A binder for this site has to cover exposed aromatic side chains while accommodating the acidic and basic groups that lie right beside them. The site is a mostly helical surface of a winged helix-turn-helix domain-containing protein from Fusobacteriales, and the binder is a nanobody. All structures and binding effects here are computed, and only experiments could confirm them.

Target sequence: MKYSFEKTGAAAGKVWNYLNENGATGIKAMVDNSELKKDEVLLALGWLFREEKIGSEKKGRTIVFFLK

Starting nanobody: QVQLVESGGGLVQPGGSLRLSCAASGSFDDISLIGWYRQAPGEQRESVASMTSDGATEYADSVKGRFTISRDNAKNTVALQMNSLKPEDTAVYYCHANVFSSRRFGEYWGQGTQVTVSS

Predicted structure:
Amino acid sequence: MKYSFEKTGAAAGKVWNYLNENGATGIKAMVDNSELKKDEVLLALGWLFREEKIGSEKKGRTIVFFLK
Amino acid sequence: QVQLVESGGGLVQPGGSLRLSCAASGSFDDISLIGWYRQAPGEQRESVASMTSDGATEYADSVKGRFTISRDNAKNTVALQMNSLKPEDTAVYYCHANVFSSRRFGEYWGQGTQVTVSS
Repeated sequence: MKYSFEKTGAAAGKVWNYLNENGATGIKAMVDNSELKKDEVLLALGWLFREEKIGSEKKGRTIVFFLK
Repeated sequence: QVQLVESGGGLVQPGGSLRLSCAASGSFDDISLIGWYRQAPGEQRESVASMTSDGATEYADSVKGRFTISRDNAKNTVALQMNSLKPEDTAVYYCHANVFSSRRFGEYWGQGTQVTVSS
């Protein structure tokens, strides 16, 4: 599988839109409710962190991500 | 919302050069990724060159060393300098951008500009 700016950037957009529509959530919810595989979700989150679009916090035993 | 306007296409001889330009306008917060795709007759559209918001670049193997993507003055404009053009570079070239706005992420395309490399 070849990763590219285009694929990872598009995945970042899908994750951003999911957070915008649903609020703070964890990786499992993103994977379960998107057409993205877990590795694509993780890459998208990295992209969004680099662009300073998201943050994270512990909520109990899980980590949730939220739009800045 | 966002309009992408390309310019700079045309007819050139093999070995020649062209410079394409793409200007983004409209209502948006920032451009996450911007770049160029091309489509030759009977072929699928392919990525040629792209640039991230912080200036990282990626090129198709077929154009490395010959094409250069760069930002122009206001960062809402990108250019593609195409040197050492070959007949295989003949295609419609499209500007493409991933754009964040306050309420959504969107993907936008220009209408395309024809590049023809022929003797």

Residues are numbered sequentially along each chain, not by an antibody scheme. Each round edits the best design so far, called the template, and is judged against it.

## Round 1: Position 100

Phe100→Tyr, in the binder's CDR3, is predicted to be strongly beneficial. Phenylalanine rests against target Trp16, Leu48 and Lys53. Tyrosine trades the Leu48 contact for packing and a hydrogen bond with target Glu51, and binder Thr52 now meets target Trp47. The gain plausibly comes from a ring that keeps its packing while offering a hydroxyl to the carboxylate. This design becomes the template.

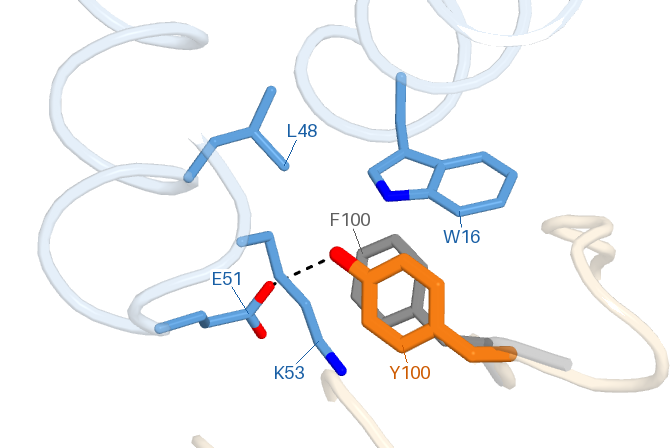
Phe100→Tyr, with the old side chain gray, the new one orange, and target Trp16, Leu48, Glu51 and Lys53 blue. The close-ups each come from a single predicted structure, whose polar contacts are dashed; the text goes by what most predictions agree on, which may be fewer bonds.

## Round 2: Position 52

Thr52→Tyr, in CDR2, comes out far behind in the prediction. Threonine fits against target Phe5 and Trp47, whereas the variant cannot be placed reliably. There may be too little room for another ring, and Thr52 stays.

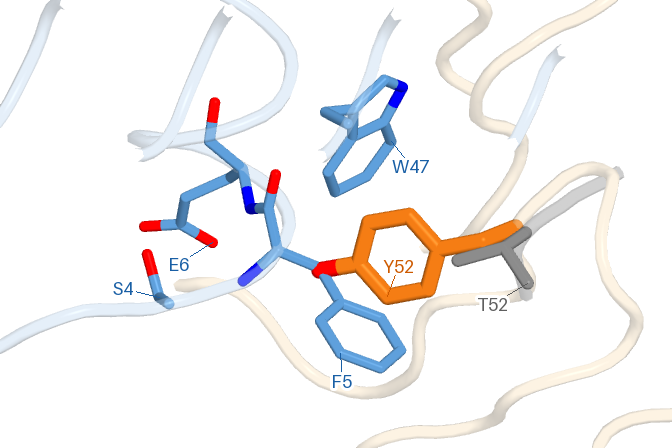
Thr52→Tyr overlaid on the template's pose, with target Ser4, Phe5, Glu6 and Trp47.

## Round 3: Position 56

Ala56→Arg, in CDR2, is predicted to be harmful. Both residues contact target Phe5, but arginine brings a positive charge close to target Arg50. Repulsion is the likely cost, and the edit is dropped.

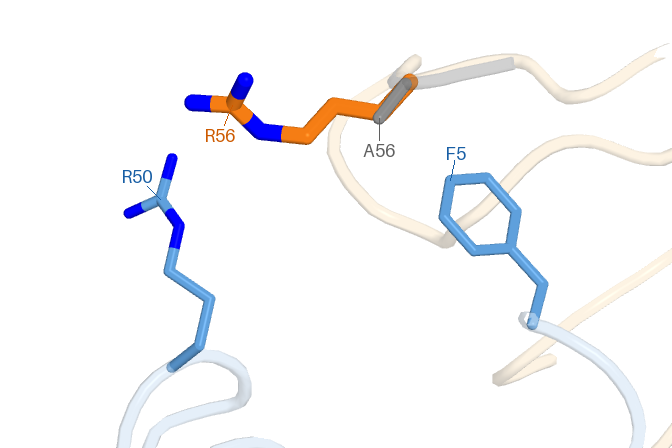
Ala56→Arg beside target Phe5 and Arg50.

## Round 4: Position 50

Ser50→Gly, in CDR2, is predicted to be neutral. Either residue only grazes target Phe5. The hydrogen bond from binder Ser47 to target Glu6 disappears, which suggests that it contributes little. The template keeps its serine.

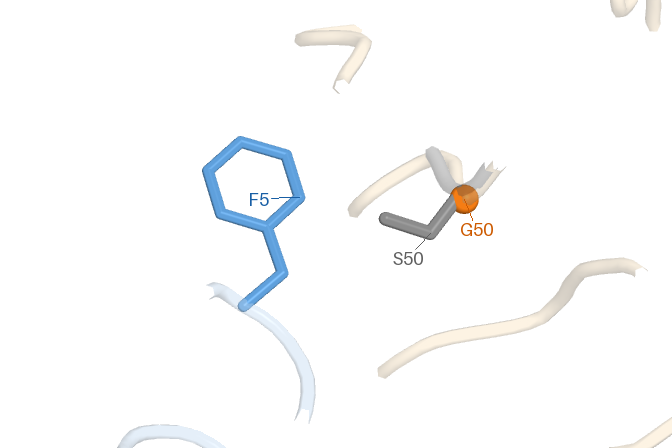
Ser50→Gly near target Phe5.

## Round 5: Positions 53 and 100

With Ser53→Pro in CDR2 and Tyr100→His in CDR3, the nanobody is much less likely to bind, by the model. Proline loses serine's faint contact with target Glu51. Histidine still hydrogen-bonds to that glutamate but no longer packs against it, and binder Thr52 leaves target Trp47. The smaller ring or a proline-constrained loop could be responsible, and neither edit is kept.

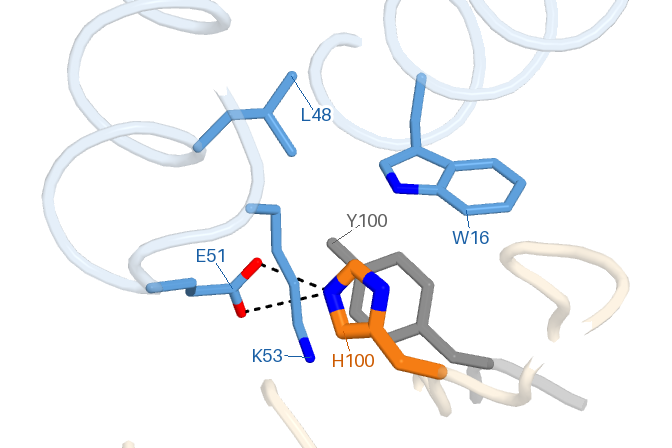
Tyr100→His among target Trp16, Leu48, Glu51 and Lys53.

## Round 6: Positions 33 and 103

Leu33→Arg in CDR1 and Arg103→Gln in CDR3 are together predicted to be strongly deleterious. In the template, Leu33 lies against target Phe5 and Trp47, and the backbone of Arg103 hydrogen-bonds to target Asn20. The variant has no dependable bound structure and is discarded. Burying a charge among aromatic rings is a plausible cause, though the edits cannot be separated.

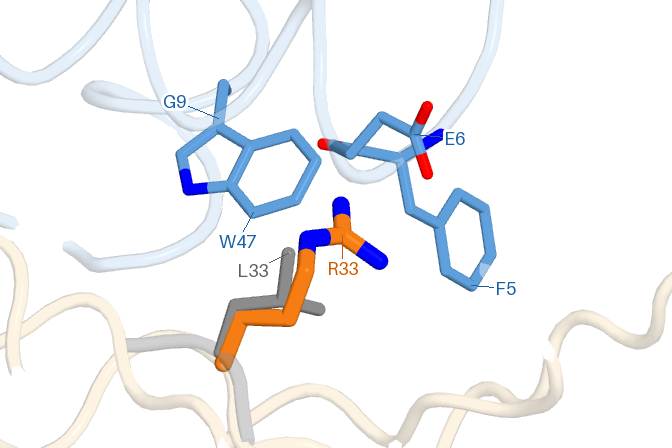
Leu33→Arg overlaid on the template's pose, with target Phe5, Glu6, Gly9 and Trp47.

## Round 7: Positions 56 and 107

Ala56→Gly in CDR2, paired with Glu107→Gln in CDR3, comes out far behind in the prediction. Ala56 contacts target Phe5, while Glu107 only brushes target Ala10. The variant's placement is uncertain, and these modest contacts do not explain so large a drop. The template is unchanged.

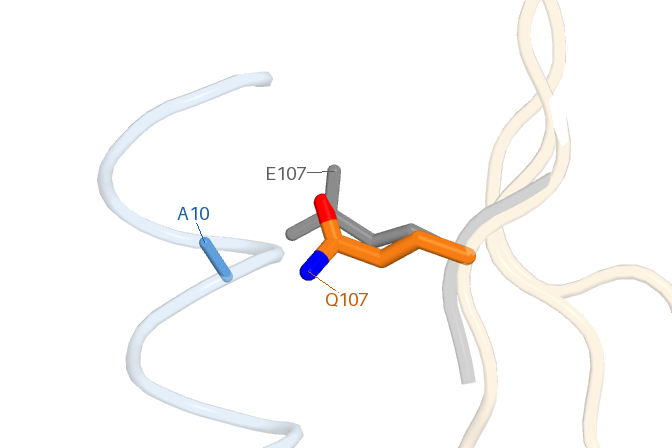
Glu107→Gln overlaid on the template's pose, near target Ala10.

## Round 8: Positions 50 and 57

Ser50→Asp and Thr57→Ala, both in CDR2, are predicted to be very harmful in combination. The original residues make only glancing contact with target Phe5, and no convincing complex emerges for the variant. Aspartate might repel nearby target Glu6, but its effect is not isolated. Both edits are set aside.

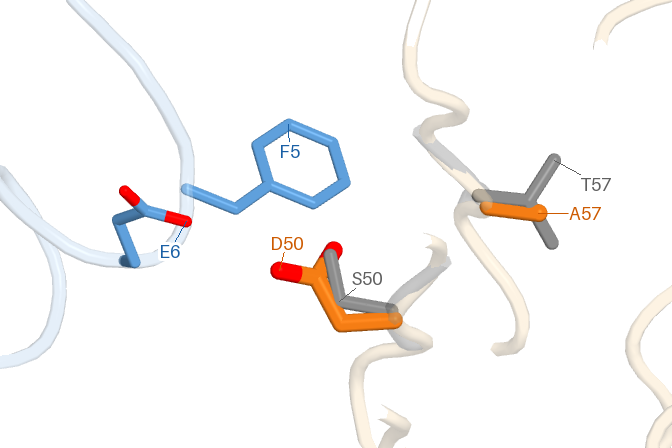
Ser50→Asp and Thr57→Ala overlaid on the template's pose, with target Phe5 and Glu6.

## Round 9: Positions 29 and 54

Asp29→Lys in CDR1 and Asp54→Tyr in CDR2 together come out ahead in the prediction. Position 29 has no lasting target contact before or after. Position 54 gives up its salt bridge with target Arg50 but still packs against it. A ring can sit favorably on arginine, and the shift in overall charge may also matter, so neither edit gets sole credit. Both enter the template.

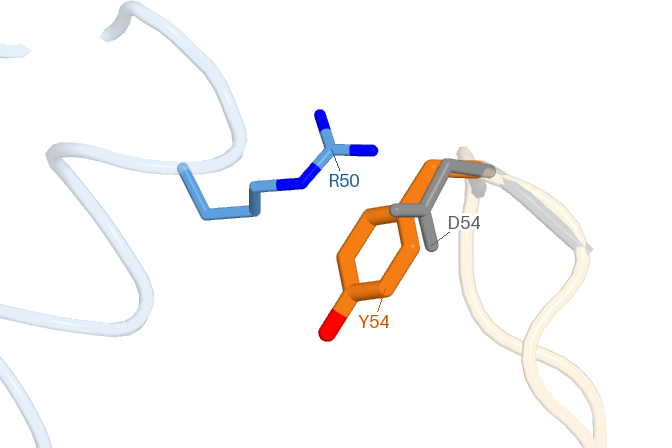
Asp54→Tyr beside target Arg50.

## Round 10: Positions 32 and 100

Ser32→Ala in CDR1 and Tyr100→Gln in CDR3 leave the design far less likely to bind, by the model. The edits remove the serine hydroxyl that bonds to target Trp47 and Glu51, along with the ring that lies against target Trp16, Glu51 and Lys53. Either loss could matter, and the variant's contacts cannot be assigned with confidence. The template stands.

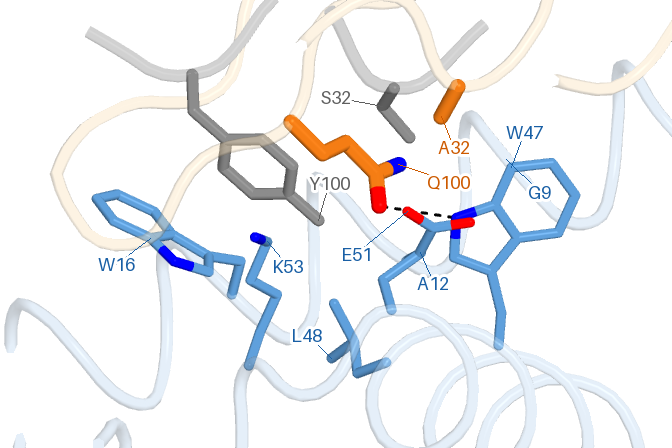
Tyr100→Gln and Ser32→Ala with target Gly9, Ala12, Trp16, Trp47, Leu48, Glu51 and Lys53.

## Round 11: Position 100

Tyr100→Asn is predicted to be strongly deleterious. Asparagine hydrogen-bonds to target Trp16 and makes a backbone hydrogen bond with target Lys53, but loses target Glu51. Binder Tyr54 gains a bond to the backbone of target Arg50, while binder Asp30, Thr52 and Arg103 lose their respective links to target Lys53, Trp47 and Asn20. The new bonds apparently cannot make up for these losses, so tyrosine stays.

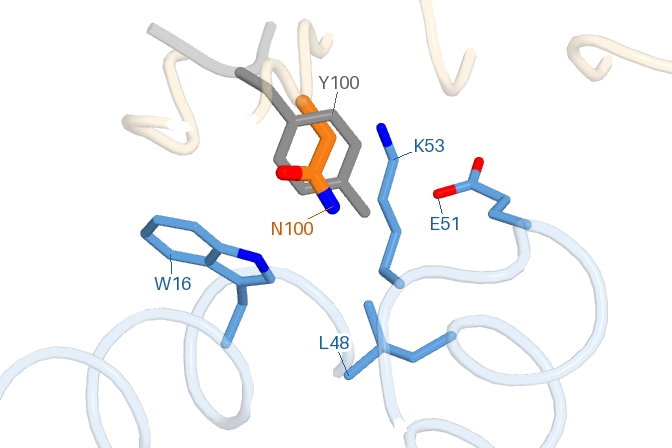
Tyr100→Asn among target Trp16, Leu48, Glu51 and Lys53.

## Round 12: Position 100

Tyr100→Gln, now alone, falls far behind in the prediction. Tyrosine's ring is gone, and no reliable binding arrangement is found. The edit is therefore costly even with Ser32 intact, which leaves the separate effect of Ser32→Ala unknown. It is not kept.

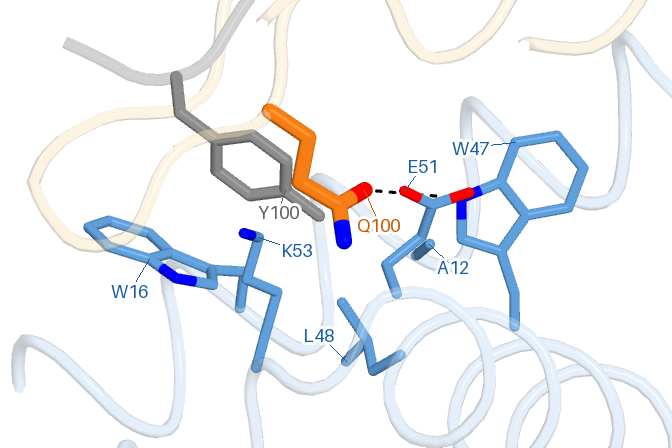
Tyr100→Gln with target Ala12, Trp16, Trp47, Leu48, Glu51 and Lys53.

## Round 13: Position 100

Tyr100→Phe, a return to the starting residue, is predicted to be very harmful. The ring still meets target Trp16, Glu51 and Lys53, but the hydrogen bond to Glu51 is lost, as is the contact of binder Thr52 with target Trp47. Taken with the other substitutions, this suggests that the position needs both ring and hydroxyl. Tyr100 remains.

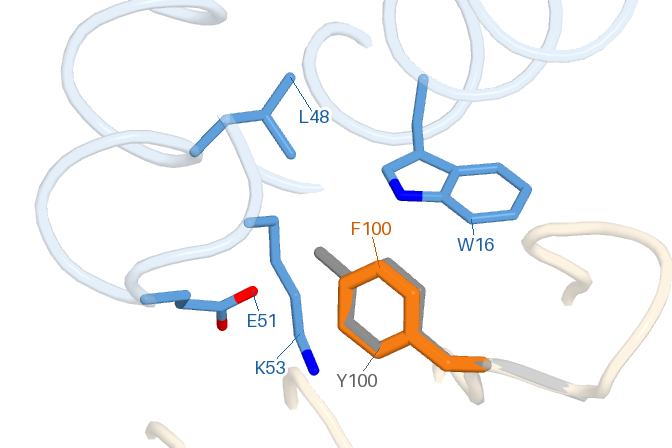
Tyr100→Phe among target Trp16, Leu48, Glu51 and Lys53.

## Round 14: Position 98

Asn98→Phe, in CDR3, is predicted to be helpful. Asparagine scarcely reaches target Gly9 and Ala10, whereas phenylalanine packs against both and against target Glu6. Small residues leave a helix surface open, and the ring probably fills that space. The edit joins the template.

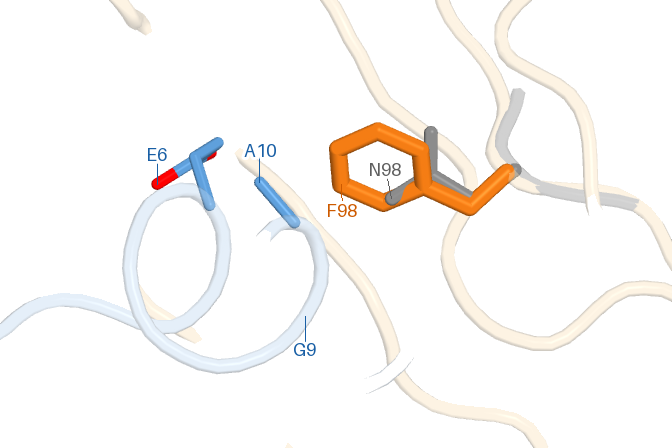
Asn98→Phe beside target Glu6, Gly9 and Ala10.

## Round 15: Position 32

After Ser32→Asp, in CDR1, the design is much less likely to bind, by the model. Aspartate keeps the hydrogen bond to target Trp47 and gains a salt bridge with target Lys53, but puts a negative charge beside target Glu51, serine's other partner. Binder Tyr100 also loses its hold on Glu51, and binder Phe105 parts from target Trp16. Repulsion and disturbed neighbors seem to outweigh the salt bridge, so Ser32 stays.

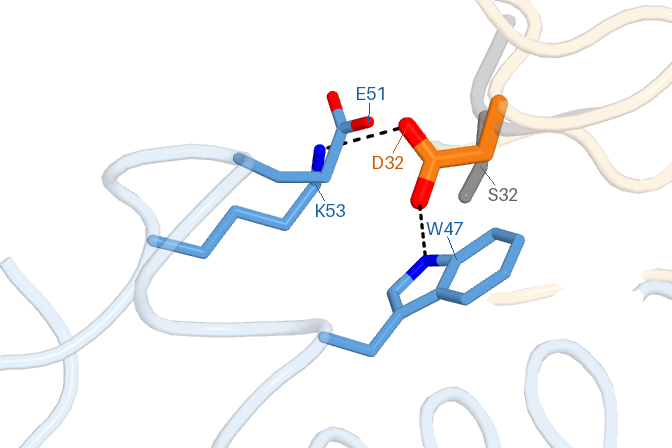
Ser32→Asp with target Trp47, Glu51 and Lys53.

## Round 16: Position 105

Phe105→Leu, in CDR3, comes out behind in the prediction. Leucine preserves the contacts with target Gly13 and Trp16 and the backbone hydrogen bond to target Asn17, although binder Phe98 loses touch with target Glu6. A flat ring may cover this stretch of helix better. Phenylalanine is retained.

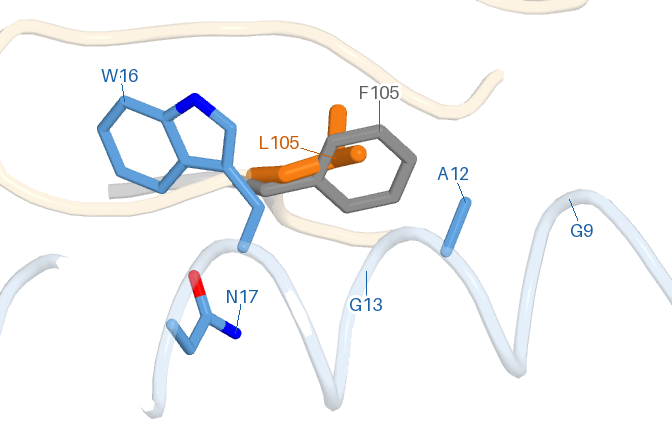
Phe105→Leu with target Gly9, Ala12, Gly13, Trp16 and Asn17.

## Round 17: Position 58

Glu58→Ile, in CDR2, is predicted to be strongly deleterious. Isoleucine removes a like charge near target Glu6 and still contacts target Phe5, but cannot make glutamate's hydrogen bond to the Phe5 backbone. Binder Leu33 and Ser50 also lose contacts with target Glu6, and binder Ala56 with target Phe5. The glutamate appears to anchor this region, and it stays.

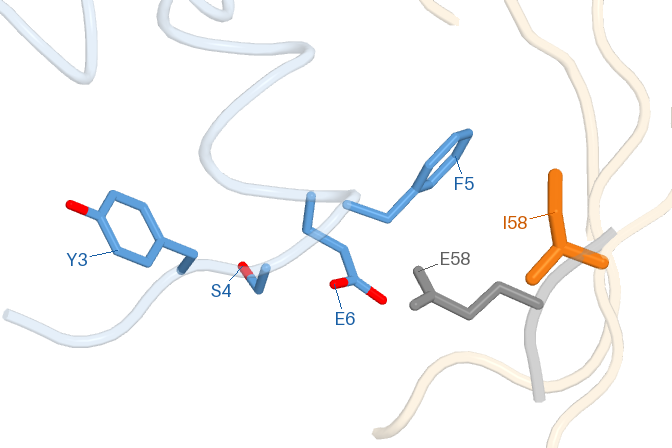
Glu58→Ile beside target Tyr3, Ser4, Phe5 and Glu6.

## Round 18: Position 105

Phe105→Ile is predicted to be very harmful. Phenylalanine covers target Gly13 and Trp16, while the variant yields no trustworthy complex. Isoleucine branches closer to the backbone than leucine does, which may make it a poorer substitute for the ring. The template is unchanged.

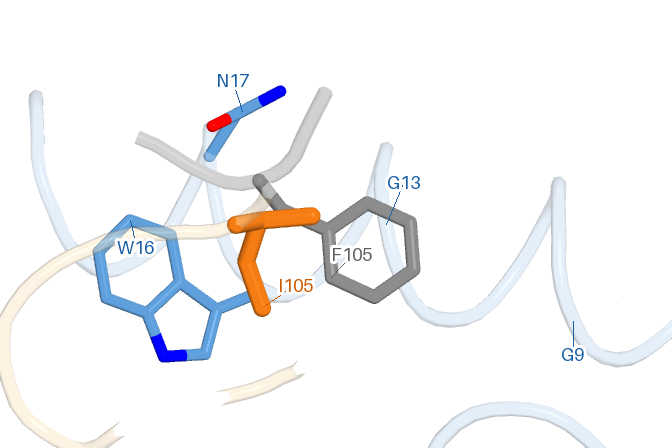
Phe105→Ile overlaid on the template's pose, with target Gly9, Gly13, Trp16 and Asn17.

## Round 19: Position 99

Val99→Ala, in CDR3, is predicted to be harmless, with no gain either. Neither residue makes sustained contact with the target, and binder Tyr100 loses its packing against target Glu51 but keeps the hydrogen bond. The template retains valine.

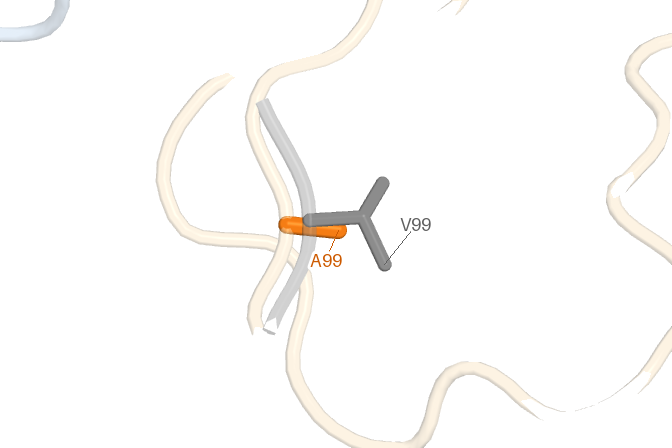
Val99→Ala, with no target residue close enough to be drawn.

## The resulting design

The best design is the template from round 14, carrying Asp29→Lys, Asp54→Tyr, Asn98→Phe and Phe100→Tyr. It comes out far ahead of the start in the prediction, with a confidently modelled interface.

Final nanobody: QVQLVESGGGLVQPGGSLRLSCAASGSFKDISLIGWYRQAPGEQRESVASMTSYGATEYADSVKGRFTISRDNAKNTVALQMNSLKPEDTAVYYCHAFVYSSRRFGEYWGQGTQVTVSS

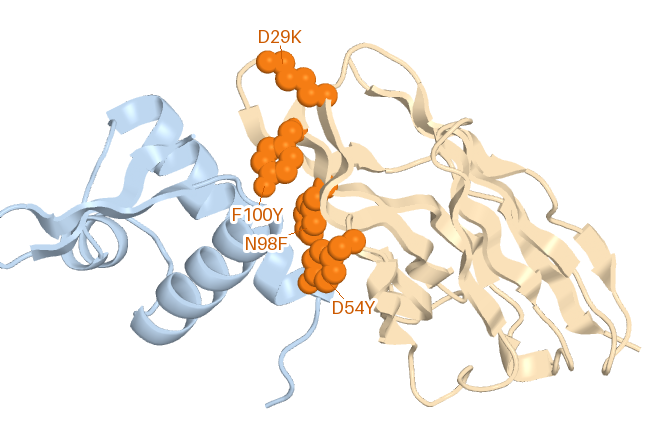
The final complex, with the target pale blue, the binder pale orange and the side chains that differ from the start as orange spheres.

## What this target wants

In the binder's CDR3, the predictions favor aromatic side chains. The clearest preference is tyrosine at 100, which lies against target Trp16 and Lys53 and hydrogen-bonds to target Glu51. Phenylalanines at 98 and 105 cover the open helix surface around target Gly9, Ala10 and Gly13.

They also favor keeping two polar anchors: binder Ser32 for target Trp47 and Glu51, and binder Glu58 for the backbone of target Phe5. The binder's compact, uncharged Leu33, Thr52 and Ala56 suit the Phe5 region, while Tyr54 against target Arg50 is supported only together with binder Lys29.

The predictions argue against like charges beside target Arg50 or Glu51, a bulky ring at binder position 52, and non-aromatic residues at 100 or 105. A new hydrogen bond or salt bridge is not expected to help if it displaces the contacts around it.